# Shaping a nanobody against a CARD domain

The target is a CARD domain-containing protein from placental mammals, and the sequence may cover just one domain. Its binding site is a largely helical surface that mixes acidic and hydrophobic residues.

Target sequence: TDKVLLEKRKLFIQAVNEGTINGLLDELLERKVLSREEMQIIIHQNPTDMKKARALIDSVVPKGHRACQICISYICDADAFLAEKIGLS

Starting nanobody: EVQLVESGGGLVQPGRSLTLSCAASGFDVEENSMGWYRQAPGKQRELVAAIKLETIQYADSVKGRFTISRDNAKNSIYLQMNSLRPEDTALYYCARRVLDYDGFLFPYWGQGTQVTVSS

Here is the predicted structure of the unmutated complex.
Amino acid sequence: TDKVLLEKRKLFIQAVNEGTINGLLDELLERKVLSREEMQIIIHQNPTDMKKARALIDSVVPKGHRACQICISYICDADAFLAEKIGLS
Amino acid sequence: EVQLVESGGGLVQPGRSLTLSCAASGFDVEENSMGWYRQAPGKQRELVAAIKLETIQYADSVKGRFTISRDNAKNSIYLQMNSLRPEDTALYYCARRVLDYDGFLFPYWGQGTQVTVSS
């Protein structure tokens, strides 16, 4: 699943909206994929949604299969139309 | 064995309503991401509405007109389609939205039910 998320990186960055970014950050913090410090860096050092999305996905991909599965599952459940748009199916 | 059986399609005039039903067996709709998709002639199949637990999502083209719902006791989902338009004409599919091992969404489909909106 890390390969899937990496393969779809460009489409994710281009298509994701602020609501889904915030939801992902909350989910990834709750599931302990991101630390509080990592989340604060993503939010505050990246002024645009596109930059936040890039920082988010680049933080998650190196953390391995479980982290990426959590991210993909959230997208599929919470933003079904993003999942369709980036070609997860 | 997983099965999804759609019903409720038909020929209707613009502005009228239809309710589509999808009876599921072999899994619990309550625990799964479920969706209604449609495919018009010559077009790609597209997601119309999705439901998982309390989260409901609609395509922009149907917001305010269509309502997805779930009945856990009957293990079914429904699509209430109001204010139907000719562009809603399509084969409508119920789907169980699952991830495969590699993380791709690999929906399991029913056979579909035809909705035709024509004057």
């Amino acid at each position: 699943t890390d390969k899937v998320l990496l393969e779809k990186r460009k489409l994710f960055i281009q298509a994701v909206n602020e609501g889904t970014i915030n939801g992902l950050l909350d989910e990834l913090l709750e599931r302990k994929v991101l630390s509080r410090e990592e989340m604060q860096i993503i939010i505050h050092q990246n002024p645009t949604d596109m930059k936040k999305a890039r920082a988010l996905i680049d933080s998650v991909v190196p953390k391995g299969h479980r982290a990426c599965q959590i991210c993909i599952s959230y997208i599929c459940d919470a933003d079904a139309f993003l999942a369709e748009k980036i070609g997860l199916s | 064995e997983v099965q999804l059986v759609e019903s409720g399609g038909g020929l209707v005039q613009p502005g009228r309503s239809l309710t589509l039903s999808c009876a599921a067996s072999g899994f619990d709709v309550e625990e799964n991401s479920m969706g209604w998709y449609r495919q018009a002639p010559g077009k790609q199949r597209e997601l119309v509405a999705a439901i998982k637990l309390e989260t409901i999502q609609y395509a922009d083209s149907v917001k305010g007109r269509f309502t997805i719902s779930r009945d856990n006791a009957k293990n079914s989902i429904y699509l209430q389609m109001n204010s139907l338009r000719p562009e809603d004409t399509a084969l409508y599919y119920c789907a169980r939205r699952v991830l495969d091992y590699d993380g791709f969404l690999f929906p399991y489909w029913g056979q579909g039910t035809q909705v035709t909106v024509s004057s």

Numbering runs sequentially along each chain, not by an antibody scheme. However plausible they look, all structures and binding effects here are computed predictions, not measurements. Each step mutates the baseline, the best design so far, and is kept only if it improves on it.

## CDR2 and the surface around target F81

Binder Q57 hydrogen-bonds to the backbone of target D77 and A80 and rests against D79, A80 and F81. What does Q57N do? Predicted affinity falls sharply, and no reliable bound arrangement emerges. Asparagine is one carbon shorter, so in this setting its amide may not reach the same partners.

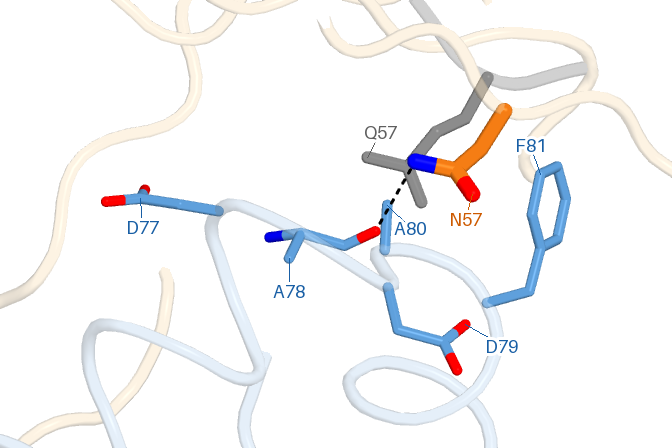
Q57N near target D77 to F81, with the old side chain gray, the new one orange and target residues blue. Dashes in these pictures mark polar contacts in a single prediction; a bond that most other predictions lack is treated as absent in the text.

Binder A59 also touches target F81. How does an aromatic partner, A59F, fare? The modelled interface deteriorates badly, leaving no convincing complex. A space that suits a methyl group may be too tight for a ring.

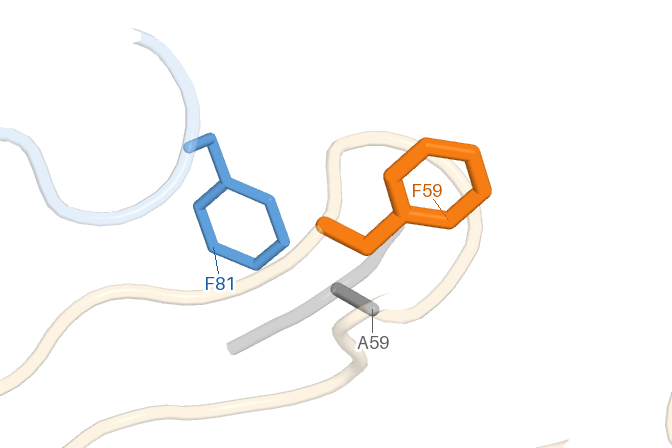
A59F beside target F81.

What if A59Y offers target F81 a ring with a hydroxyl? This nanobody is also predicted to bind far worse and cannot be placed with confidence. Both results suggest limited room.

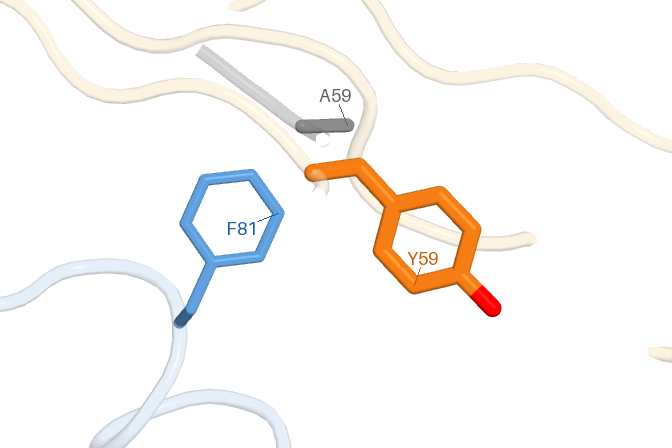
A59Y beside target F81.

## CDR3, CDR2 and the acidic patch

In CDR3, R97 forms a salt bridge with target E84 and contacts C76 and A80, while L99 lies on target I72, S73 and C76. Binder G103 only grazes the surface, and L105 bonds to target L88 through their backbones and touches S89. What comes of combining R97W, L99Y, G103Q and L105T? Predicted affinity decreases steeply, with no dependable pose. Lost charge or added bulk could be responsible, but no mutation can be singled out.

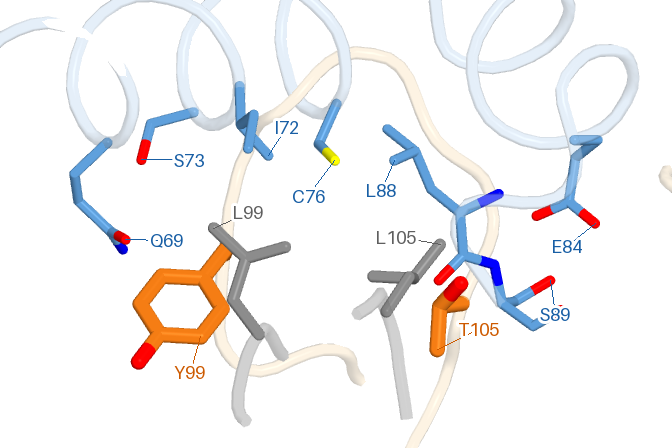
L99Y and L105T, overlaid on the earlier pose, near target I72, S73, C76, L88 and S89.

Back in CDR2, T55 only brushes target D77. Does T55Y change anything? Predicted affinity rises, and T55Y joins the baseline. The tyrosine lies against target D77 and A78, and binder Q57 gains a hydrogen bond to the backbone of target D79. The ring probably covers surface that threonine cannot reach.

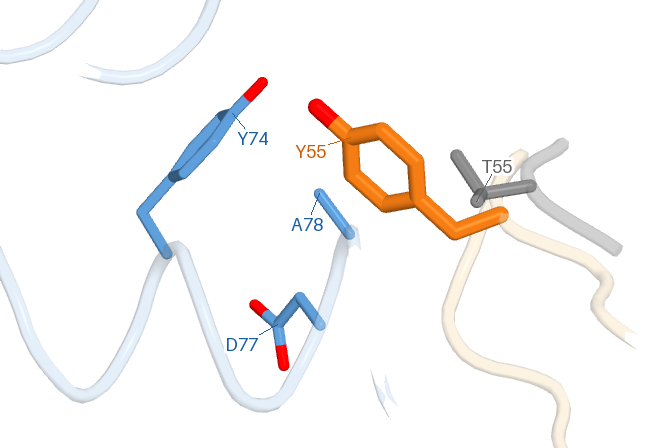
T55Y with target Y74, D77 and A78.

Binder K52 and Y55 now both meet target D77, binder R97 pairs with target E84, and binder L105 lies along target G87 and L88. How do K52R, Y55W, R97S and L105Y work together? The design is predicted to bind much worse, and its position becomes uncertain. Serine cannot keep the salt bridge and the larger rings may crowd the site, though these effects cannot be separated.

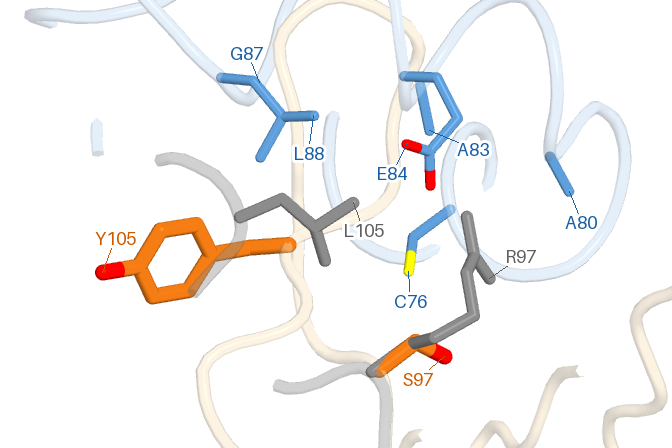
L105Y and R97S, overlaid on the earlier pose, near target C76, A80, E84, G87 and L88.

## CDR3 and the target's chain ends

Binder D102 touches target K3 and shares a backbone hydrogen bond with target V4. What follows from D102T? The modelled interface deteriorates markedly. Threonine only skims target T1 and V4, and binder Y101 leaves target H65, although Q57 gains a bond to target A78. Aspartate may help position the loop, perhaps through attraction to the target lysine.

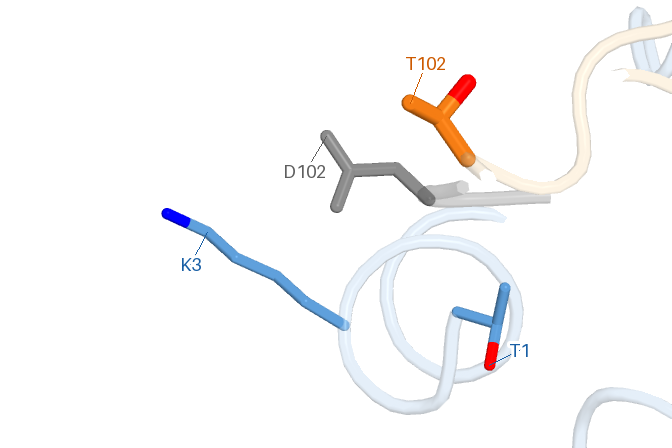
D102T with target T1 and K3.

Binder F104 sits among target K3, V4, G87 and S89. What is the effect of adding a hydroxyl with F104Y? Predicted affinity increases, and the baseline takes up the mutation. Tyrosine contacts target V4, L88 and S89 and hydrogen-bonds to E7. It probably adds a polar anchor while preserving the ring's packing.

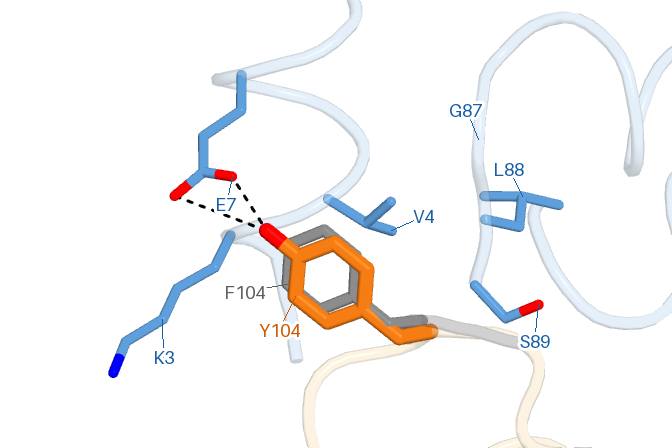
F104Y with target V4, E7, L88 and S89.

## Contacts across both loops

Binder K52 forms a salt bridge with target D77. Does K52R alone matter? Predicted affinity holds about level, so lysine stays. Arginine makes the same bridge, suggesting that either positive group serves.

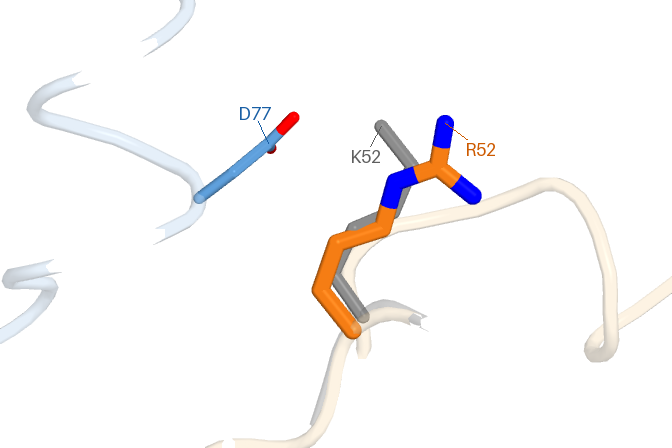
K52R beside target D77.

Binder Q57 now bonds to the backbone of target D77, D79 and A80. How does Q57N fare on this baseline? Once more predicted affinity falls steeply, and no trustworthy complex forms. With these neighbours, the shorter amide may be unable to sustain that network.

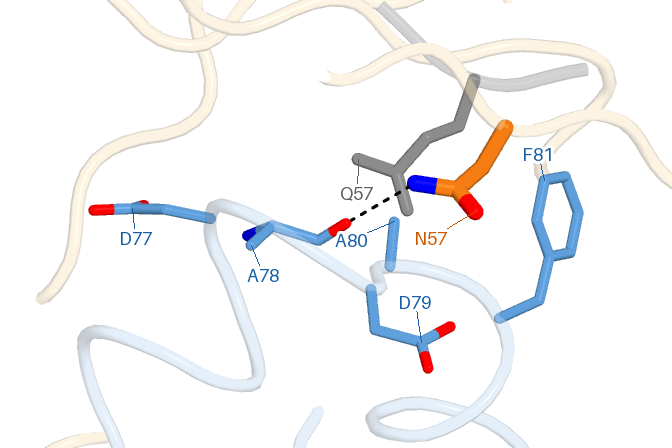
Q57N with target D77 to F81.

Binder L105 touches target L88 and S89 and bonds to the L88 backbone. What happens with L105F? The nanobody is predicted to bind far worse. Phenylalanine keeps those contacts and reaches target C76, but binder L99 loses C76 and binder Y101 loses target H65. The ring seems to make its new contact by displacing other parts of the loop.

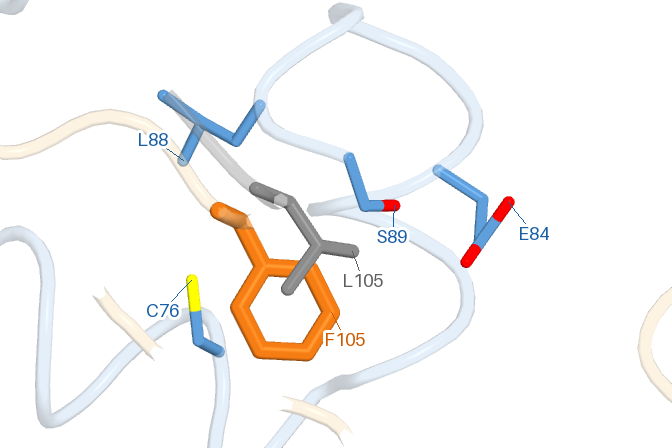
L105F with target C76, E84, L88 and S89.

Binder D100 and P107 have no steady partners, while K52 pairs with target D77 and Q57 holds the nearby target backbone. Where do K52R, Q57N, D100Q and P107L lead together? The modelled interface improves, and all four enter the baseline.

R52 keeps the salt bridge, and N57 touches target F81 and bonds to the backbone of A78 and A80. The backbone of Q100 bonds to target Q69, and L107 meets target S89. Binder Y104 and L105 gain target K8 and C76, respectively, while binder Y37 and R97 release target E84 and R97 stops packing against A80. A shift in CDR3 may accommodate the otherwise costly Q57N, but this step isolates no single cause.

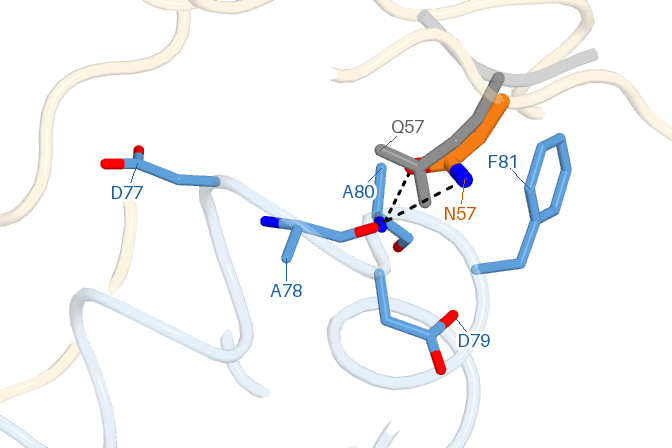
Q57N with target D77, A78, D79, A80 and F81.

Binder Q100 reaches target Q69 through its own backbone. What does shortening it with Q100N do? Predicted affinity is about unchanged, and glutamine stays. The bond survives, although binder Y104 loses target K8 and L88. A backbone contact plausibly depends little on side-chain length.

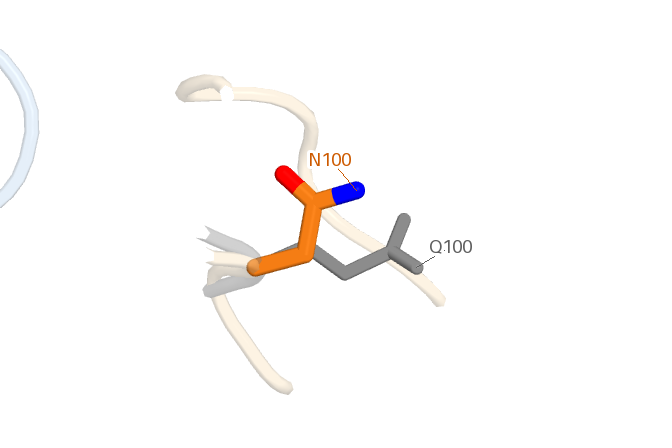
Q100N, with no target residue close enough to draw.

Binder Y58 makes only glancing contact with target F81. And if Y58V removes its ring? The design is predicted to bind about as well, and the baseline stands. Valine is similarly peripheral, while binder N57 picks up target D79. The ring apparently contributes little.

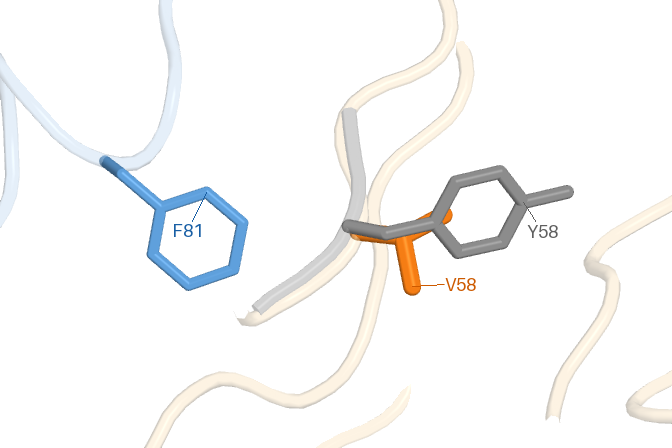
Y58V beside target F81.

Binder Y101 leans on target H65. How does the interface respond to Y101A? There is little change in predicted affinity, so tyrosine remains. Alanine merely grazes target T1 and Q69, which suggests that the H65 contact is dispensable.

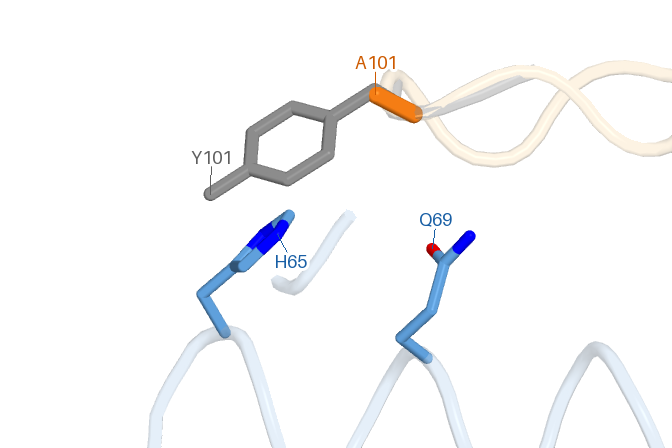
Y101A with target H65 and Q69.

Binder N57 bonds to the backbone of target A78 and A80 and touches F81. What does the nonpolar N57M bring? The modelled interface is about as good, and asparagine is retained. Methionine lies along target A78 to F81, while binder Y37 and R97 regain packing with target E84 and A80, respectively. Packing may compensate for the lost hydrogen bonds.

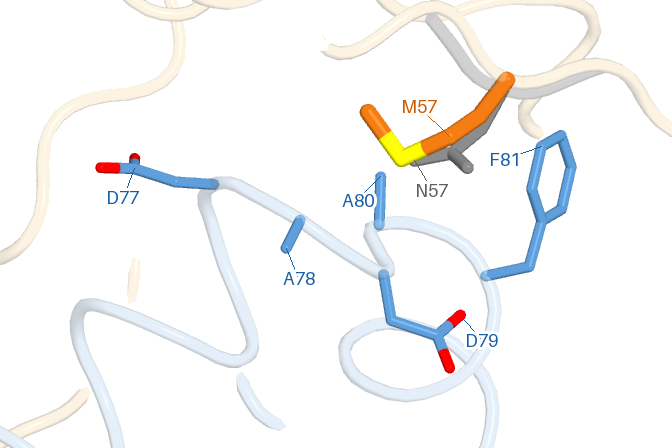
N57M with target D77 to F81.

Binder Y104 contacts target V4, K8 and L88 and bonds to E7. What about Y104V? Predicted affinity decreases greatly. Valine scarcely reaches target L88 and S89, and binder Q100 and L105 lose target Q69 and C76, even as the bridge from R97 to target E84 returns. The large ring probably braces the loop.

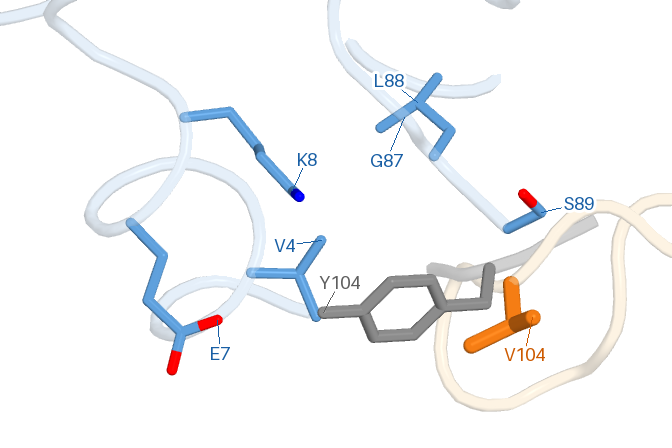
Y104V with target V4, E7, K8, L88 and S89.

Binder R52 pairs with target D77, R97 bonds to the backbone of target C76, L99 covers target I72 and S73, and Q100 bonds to target Q69. What results from R52K, R97M, L99V and Q100L? The modelled interface deteriorates severely. The D77 and Q69 contacts persist, but M97 has no steady partner and V99 moves to target C76. The changes at 97 and 99 are the likelier causes, though neither is tested alone.

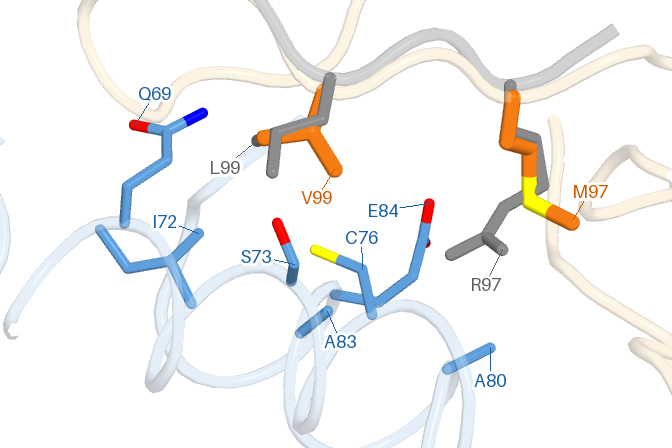
L99V and R97M with target I72, S73, C76, A80 and E84.

## The whole interface

The best design carries K52R, T55Y, Q57N, D100Q, F104Y and P107L. It is predicted to bind far better than the starting nanobody, with a confidently modelled interface.

Final sequence: EVQLVESGGGLVQPGRSLTLSCAASGFDVEENSMGWYRQAPGKQRELVAAIRLEYINYADSVKGRFTISRDNAKNSIYLQMNSLRPEDTALYYCARRVLQYDGYLFLYWGQGTQVTVSS

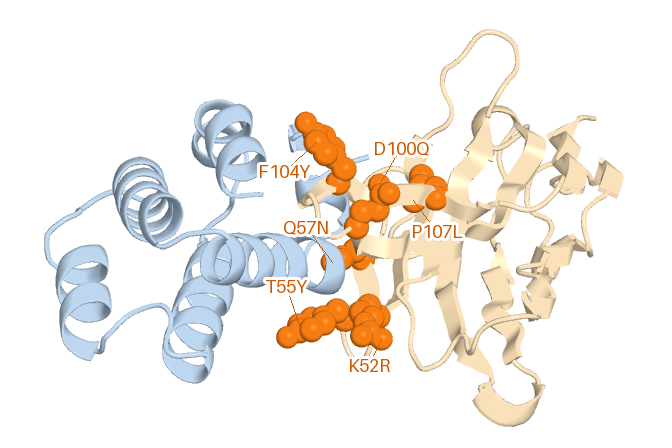
The final complex, with the target pale blue, the binder pale orange and side chains that differ from the start as orange spheres.

In CDR2, the predictions favor lysine or arginine at 52 facing target D77, tyrosine at 55 over target D77 and A78, and a small residue at 59 against target F81. Position 57 depends on context: glutamine is strongly preferred to asparagine in the earlier designs, yet asparagine and methionine serve about equally in the final one.

In CDR3, they favor tyrosine at 104, with its ring against target V4 and L88 and a hydrogen bond to E7. They also support keeping binder D102 and L105 and, less certainly, R97 and L99. Binder positions 58, 100 and 101 tolerate the single mutations tried. The predictions argue against aromatic rings at 59 or 105, threonine at 102 and a small side chain at 104.